Engineer: The target is an LpdD-like chaperone-like domain-containing protein.

Target sequence: MSTYDLKSIRLEIIEAGVDKVFLVTGGQAHIGAVSTFYVEQERVSGMTVHIPGHKEQELCERLARKAALQLKVTVTVIMGIHFDSITRMQIDEIVHTAEKLMDEQLSRAPEQTQLSEELQEEQPI

Starting minibinder: SIEYIFSDENYALALEERRRLKDEADDGDDDDARRLFRLFGTMMAVAEILYKANGKPPVTLTVHRQ

Predicted starting complex, target first:
Amino acid sequence: MSTYDLKSIRLEIIEAGVDKVFLVTGGQAHIGAVSTFYVEQERVSGMTVHIPGHKEQELCERLARKAALQLKVTVTVIMGIHFDSITRMQIDEIVHTAEKLMDEQLSRAPEQTQLSEELQEEQPI
Amino acid sequence: SIEYIFSDENYALALEERRRLKDEADDGDDDDARRLFRLFGTMMAVAEILYKANGKPPVTLTVHRQ
Repeated sequence: MSTYDLKSIRLEIIEAGVDKVFLVTGGQAHIGAVSTFYVEQERVSGMTVHIPGHKEQELCERLARKAALQLKVTVTVIMGIHFDSITRMQIDEIVHTAEKLMDEQLSRAPEQTQLSEELQEEQPI
Repeated sequence: SIEYIFSDENYALALEERRRLKDEADDGDDDDARRLFRLFGTMMAVAEILYKANGKPPVTLTVHRQ
């Protein structure tokens, strides 16, 4: 049983060279979506794998797309957020919390943009 | 966007799409097509892992090409 608790929502960063992996979990986490996006000349492309009955697909894609566009590197988001018997309002709170965590992380990245921009331009897949 | 549902029947369709991406990458010397081809293979592997780990549900692979 996984009781609703927004404080259990976490975002962890795994560096793979210049690429980023974000593991976003909450509650009794079970991976429901994996999304990878990359940017080519201001265009974003990618792919998502998701399990039916999980609502993480759209959120996972949105976070991966946003981070890839801002960081200009390949970004993978791995997402598993599960709470029992949640309402529509609680779903909205979960989404807002996950987006806030990503926004906070991305605002820290611009403080180091000068060095990161030079390194990121050499990121082939 | 294009969706593939991972199952025995749709797996063959996913393999055909991967083959088309490889041909597109090879024929046009297209870097975006090559990146998509490589990613498609990786994401198929991810889908297979989730499929087996979760009791073989229909796993969806969605392709976003801009």

Analyst: Every structure and outcome here is predicted, and none rests on measured binding.

Engineer: Binder Leu39 rests against target Thr36, Tyr38, Gly46 and Met47, while binder Gln66 contacts target Arg43, Val44 and Ser45. Does L39Y with Q66F loosen the hold?

Analyst: Yes, the predicted hold is reduced. Tyr39 gains a hydrogen bond to target Thr74 but leaves Gly46. Phe66 touches only Val44, and binder Asp32 loses its hydrogen bond to Tyr38. Either replacement could be responsible.

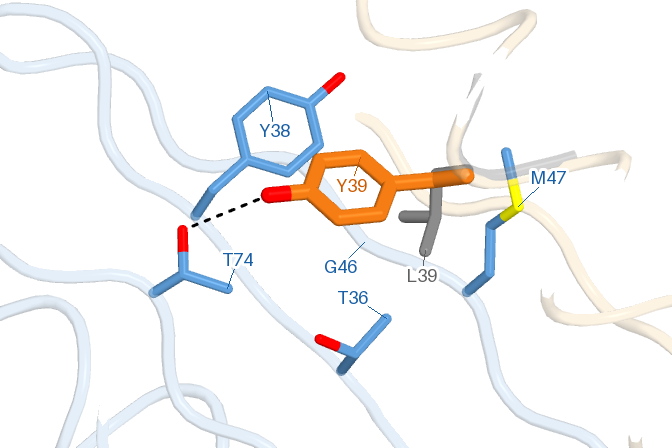
L39Y beside target Thr36, Tyr38, Met47 and Thr74, with the old side chain gray, the new one orange and target residues blue. The close-ups each come from a single predicted structure, whose polar contacts are dashed; the text follows the consensus of the predictions, so the two can differ.

Engineer: Leu61, on the binder's second strand, lies against target Met47 and Val49. Summarise the consequence of L61F.

Analyst: Reduced binding is predicted. Phe61 touches only Val49, and its rigid ring may fit this site poorly.

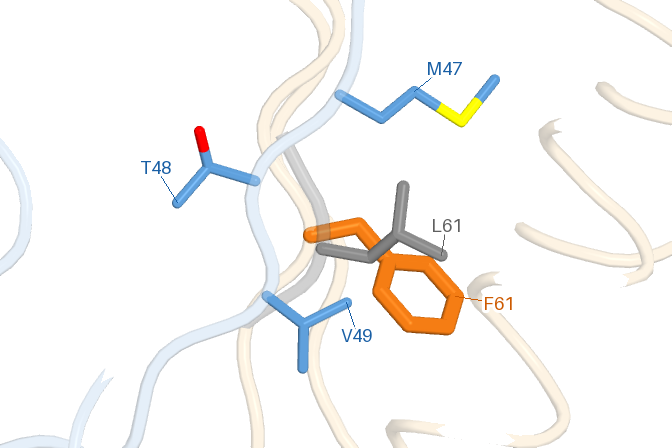
L61F beside target Met47, Thr48 and Val49.

Engineer: Binder Asp32 hydrogen-bonds to target Tyr38. Binder His64 touches target Phe37 and hydrogen-bonds to Gly46 and Glu61. Is D32N with H64F a downgrade?

Analyst: No, it models as a lateral move. Asn32 keeps the Tyr38 bond. Phe64 keeps the Phe37 contact and the backbone bond to Gly46, so the lost Glu61 bond seems dispensable.

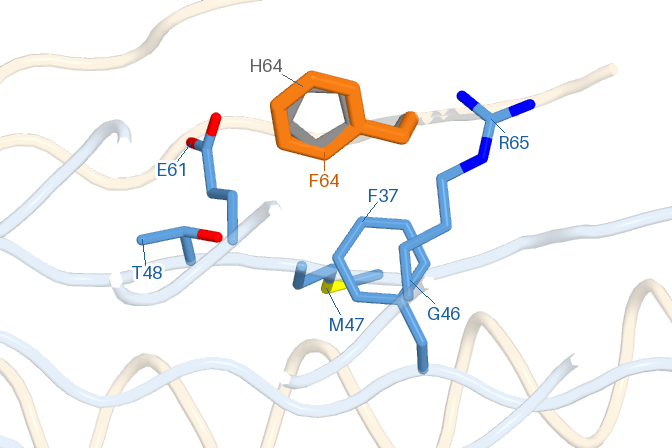
H64F near target Phe37, Gly46 and Glu61.

Engineer: Would L61A, at the binder leucine against target Met47 and Val49, make the binder better?

Analyst: Probably not; it looks far worse. No reliable bound arrangement emerges. Alanine likely leaves a gap in the hydrophobic packing.

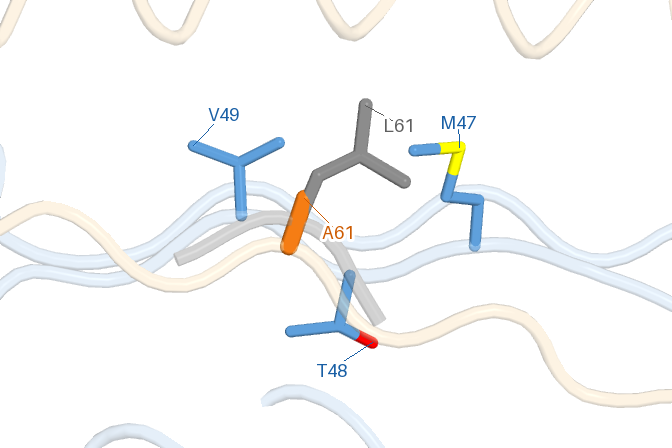
L61A beside target Met47, Thr48 and Val49.

Engineer: On the binder's second helix, Arg35 touches target Tyr38 and forms a salt bridge with Glu40. Binder Met43 spans target Val34, Met47, Thr48 and Val49. Does R35I with M43V weaken the hold?

Analyst: Yes, the predicted hold falls sharply, and the binder cannot be placed with confidence. Both new side chains are shorter and beta-branched, which may cost reach and helix stability. Their effects cannot be separated.

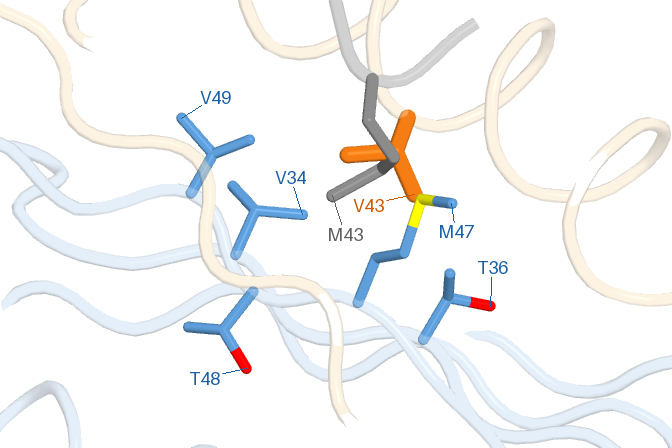
M43V near target Val34, Met47, Thr48 and Val49.

Engineer: Binder Phe37 and Lys56 make no lasting contact with the target. What follows from F37Y with K56G?

Analyst: Predicted binding is unaltered. Neither new residue engages the target either.

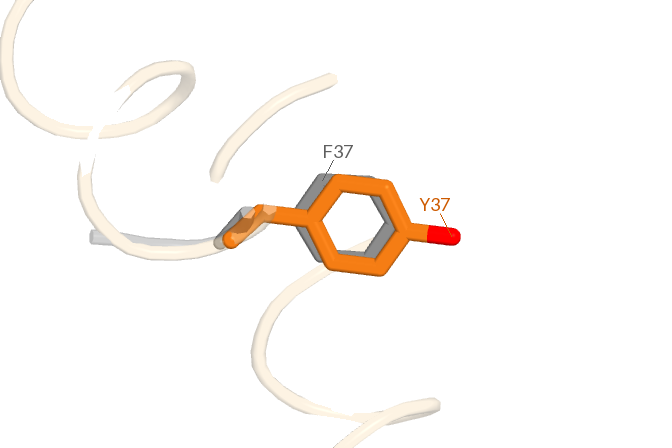
F37Y, with no target residue close enough to draw.

Engineer: Binder Leu39 covers target Thr36, Tyr38, Gly46 and Met47, and binder Pro58 meets target Pro52. Is L39I with P58Y a step down from the parent?

Analyst: Yes, a predicted downgrade, despite new contacts elsewhere. Tyr58 still meets Pro52, while Ile39 misses Gly46. Leucine's shape may fit better, or the binder's loop may need proline's stiffness.

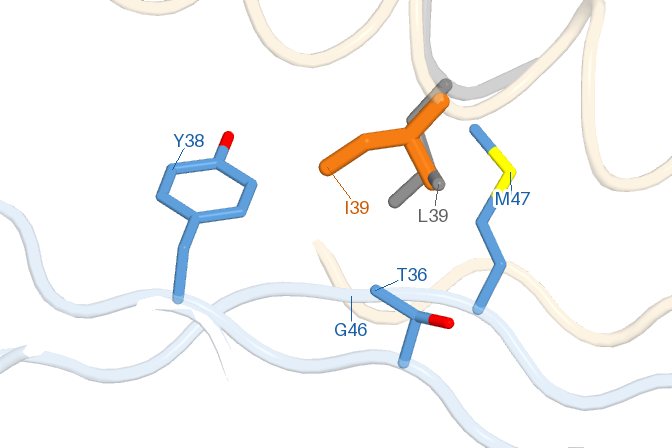
L39I beside target Thr36, Tyr38, Gly46 and Met47.

Engineer: Binder Thr60 touches target His50, and their backbones hydrogen-bond. Would T60I improve the binder?

Analyst: Probably, yes; it looks better and becomes the parent. Ile60 keeps those contacts and reaches target Pro52. Isoleucine suits a strand, as threonine does, and its extra hydrocarbon may help against the proline ring.

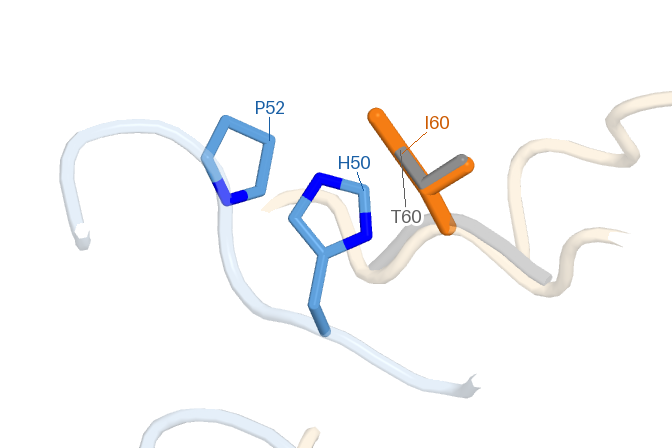
T60I beside target His50 and Pro52.

Engineer: Binder Asp31 sits near the like charge of target Glu40. In this parent, binder Arg35 touches target Tyr38 and hydrogen-bonds to Thr74. Does D31E with R35M reduce the hold?

Analyst: No, the modelled hold is about the same. Both new residues touch Glu40, and Met35 keeps Tyr38 but loses Thr74. A long side chain may suffice there without a positive charge.

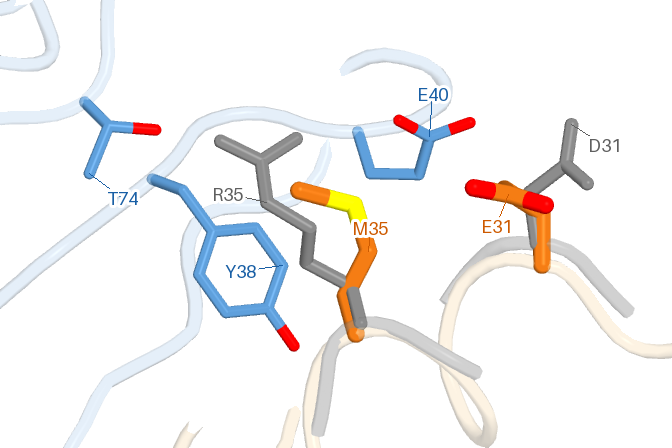
R35M and D31E near target Tyr38, Glu40 and Thr74.

Engineer: Binder Leu36 contacts target Tyr38 and Met47, and binder Phe40 also meets Met47. Summarise the effect of L36Y with F40A.

Analyst: Weaker binding is expected. Both still touch Met47, but binder positions 32 and 36 lose Tyr38, and Leu39 loses Gly46. The helix may sit less snugly, through either replacement.

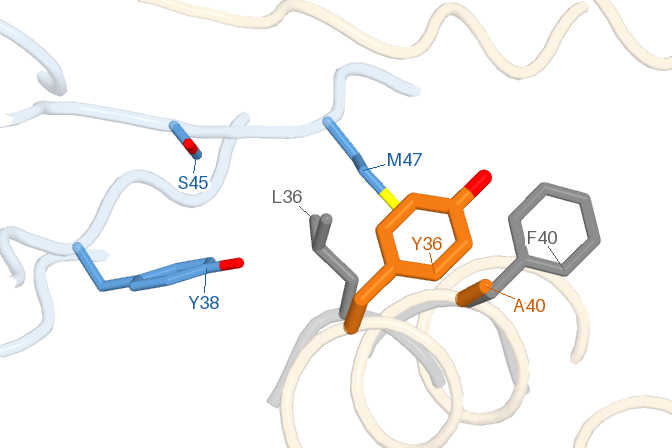
L36Y and F40A near target Tyr38, Ser45 and Met47.

Engineer: Binder Asp31 remains near target Glu40, and binder Leu36 against target Tyr38 and Met47. Is D31P with L36Q a downgrade?

Analyst: No, a predicted upgrade, and the new parent. Gln36 hydrogen-bonds to Tyr38, and binder His64 gains target Met47 and Thr48, though contacts slip elsewhere. Pro31 makes no steady contact, but removes a negative charge near Glu40 and may suit the helix's beginning. Neither replacement can take sole credit.

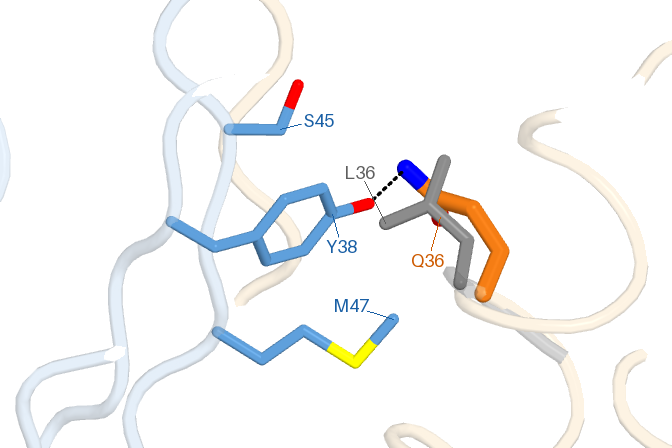
L36Q near target Tyr38, Ser45 and Met47.

Engineer: Asp29, in a binder loop, has no persistent target contact. Would D29G help?

Analyst: Probably not; it looks unchanged. Gly29 also stays clear of the target.

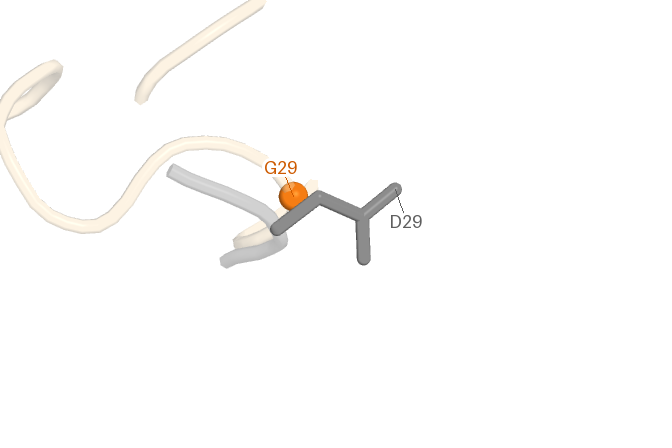
D29G, with no target residue near enough to show.

Engineer: Binder Arg35 now engages target Tyr38, Glu40 and Thr74, and binder Leu61 meets target Met47 and Val49. Does R35K with L61I loosen the hold?

Analyst: No, the predicted hold is essentially unaffected. Lys35 keeps Tyr38 and the Glu40 salt bridge, losing Thr74. Ile61 only grazes Thr48 and Val49, while helix contacts shift. Both replacements preserve side-chain character, which may explain the tolerance.

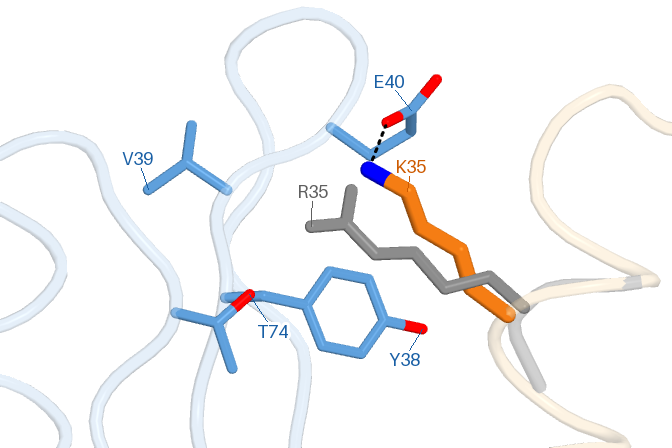
R35K near target Tyr38, Glu40 and Thr74.

Engineer: Binder His64 touches target Phe37 and Met47 and hydrogen-bonds to Gly46, Thr48 and Glu61. What does H64Y do?

Analyst: It leaves computed binding about the same. Tyr64 loses Met47 and Thr48 but keeps the rest. As with phenylalanine, a ring against Phe37 and the backbone bond seem sufficient.

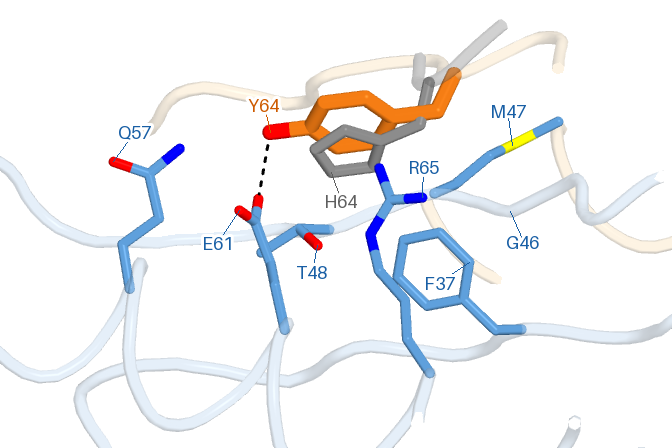
H64Y near target Phe37, Gly46, Thr48 and Glu61.

Engineer: Binder Phe40 rests on target Met47, and binder Val59 only brushes the target from Val49 to Pro52. Is F40L with V59A a downgrade?

Analyst: Yes, a large predicted downgrade. Leu40 still meets Met47 and Ala59 still brushes the target, so the contacts explain little. The smaller side chains might undermine the binder's own fold.

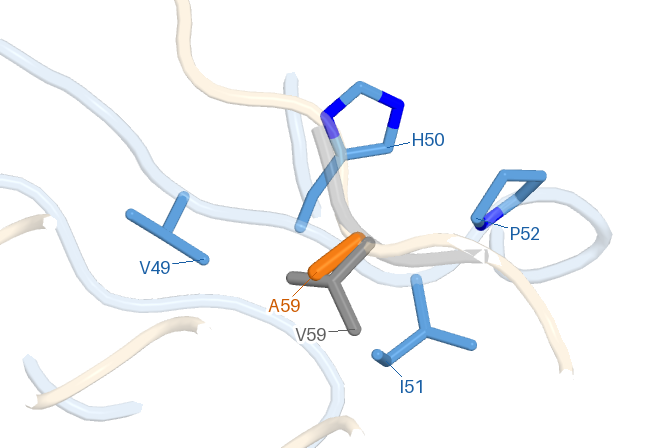
V59A near target Val49, His50, Ile51 and Pro52.

Engineer: Ala14, on the binder's first helix, has no steady target contact. Binder Asp32 hydrogen-bonds to target Tyr38 but lies near negatively charged Glu40. Would A14L with D32H be better?

Analyst: Probably, yes; the variant looks better and becomes the parent. His32 trades the Tyr38 bond for one to Glu40, plausibly turning repulsion into attraction. Binder Leu39 regains Gly46, while Leu61 loses Met47. Leu14 stays off the target but could contribute through the fold.

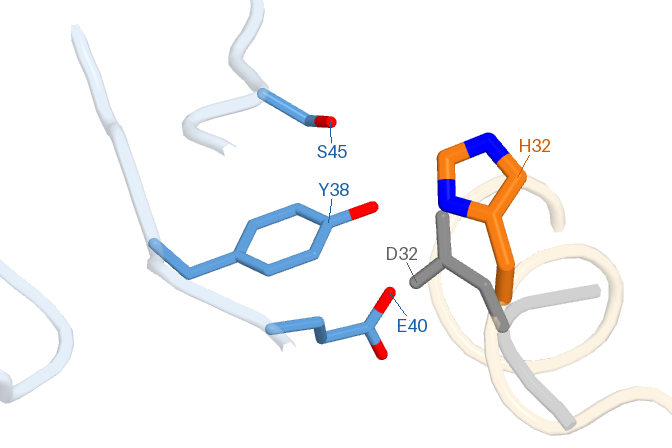
D32H near target Tyr38, Glu40 and Ser45.

Engineer: Binder Leu39 again covers target Thr36, Tyr38, Gly46 and Met47, and binder Val63 touches Met47. Does L39A with V63Y weaken the hold?

Analyst: Yes, the predicted hold is greatly reduced. Both new residues merely skim the target, and binder His32 and Gln36 lose their hydrogen bonds. Alanine may leave a hollow, and tyrosine may be too bulky to settle against Met47.

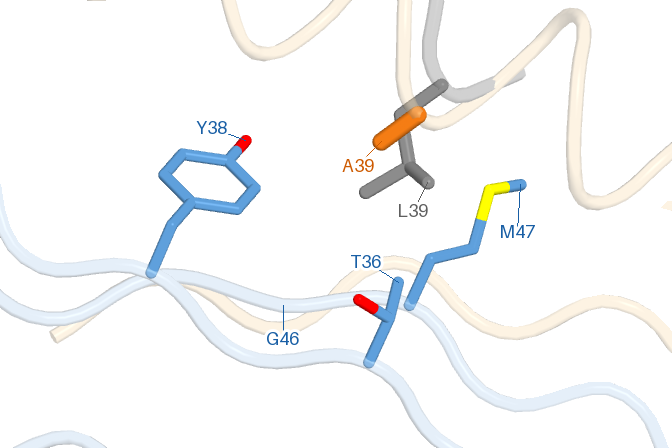
L39A beside target Thr36, Tyr38, Gly46 and Met47.

Engineer: Binder Ile60 pairs with target His50 and touches Pro52. Summarise the consequence of reverting it with I60T.

Analyst: Predicted binding is essentially unaltered, so Ile60 stays. Thr60 keeps His50 and loses Pro52. Isoleucine's earlier advantage therefore seems to depend on the surrounding sequence, or to be less secure than it looked.

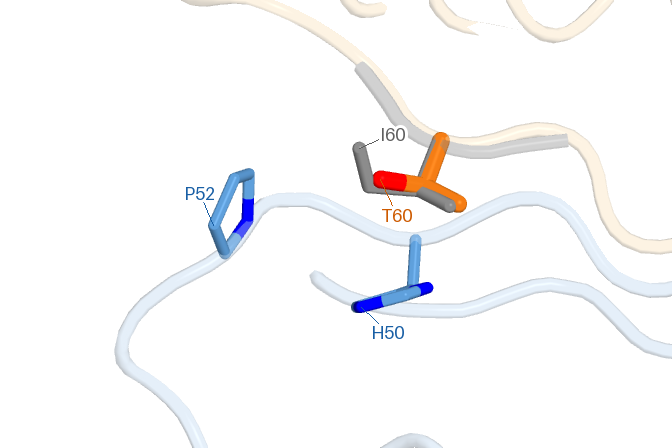
I60T beside target His50 and Pro52.

Engineer: Binder Val63 touches target Met47, and binder Gln66 touches target Arg43. Is V63I with Q66N a downgrade?

Analyst: No, a predicted lateral move. Ile63 keeps Met47, probably because it resembles valine, and Asn66 lightly contacts Arg43 and Val44.

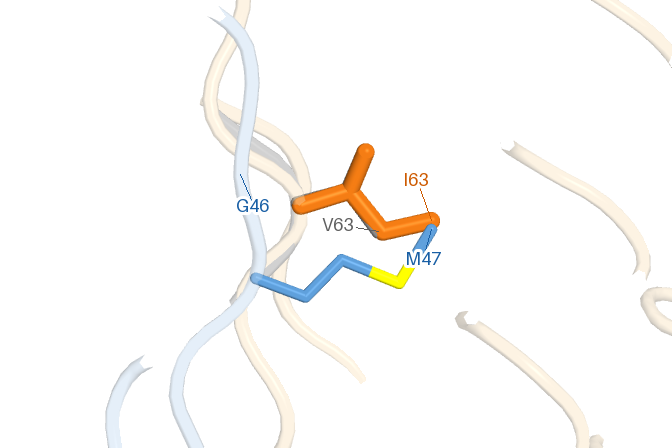
V63I beside target Gly46 and Met47.

Engineer: Which design is best overall?

Analyst: The one carrying A14L, D31P, D32H, L36Q and T60I. It is predicted to be far better than the start, with a confidently modelled interface.

Final sequence: SIEYIFSDENYALLLEERRRLKDEADDGDDPHARRQFRLFGTMMAVAEILYKANGKPPVILTVHRQ

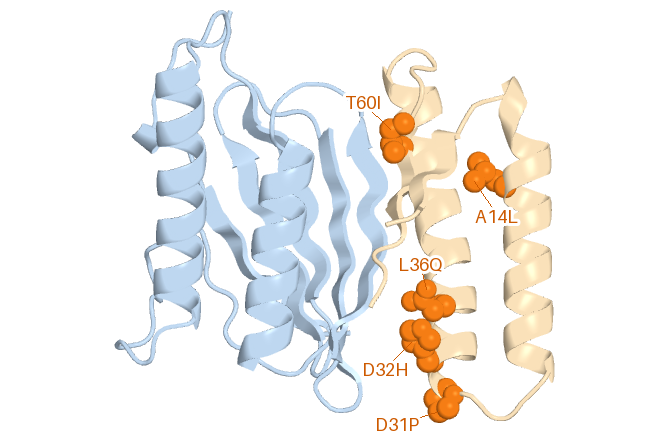
The final complex, with the target pale blue, the binder pale orange and side chains that differ from the start as orange spheres.

Engineer: What does this target want from a binder?

Analyst: The predictions favor a strand and a helix working together. Binder positions 60, 62 and 64 make backbone hydrogen bonds to target His50, Thr48 and Gly46. Binder Leu39, Phe40, Met43, Val46, Leu61 and Val63 cover the largely hydrophobic surface around target Met47 and Val49.

On the binder, they favor leucine or isoleucine at 61, valine or isoleucine at 63, isoleucine or threonine at 60, and an aromatic ring at 64. Near target Tyr38 and Glu40, they favor hydrogen-bonding side chains at binder positions 32 and 36, a long one at 35, and no acid at 31 or 32, though that evidence comes from paired replacements.

They argue against alanine or phenylalanine at binder position 61. Binder Leu39, Phe40, Met43 and Val59 are safest kept, since every variant altering them is predicted to be worse, although each also carries a second replacement.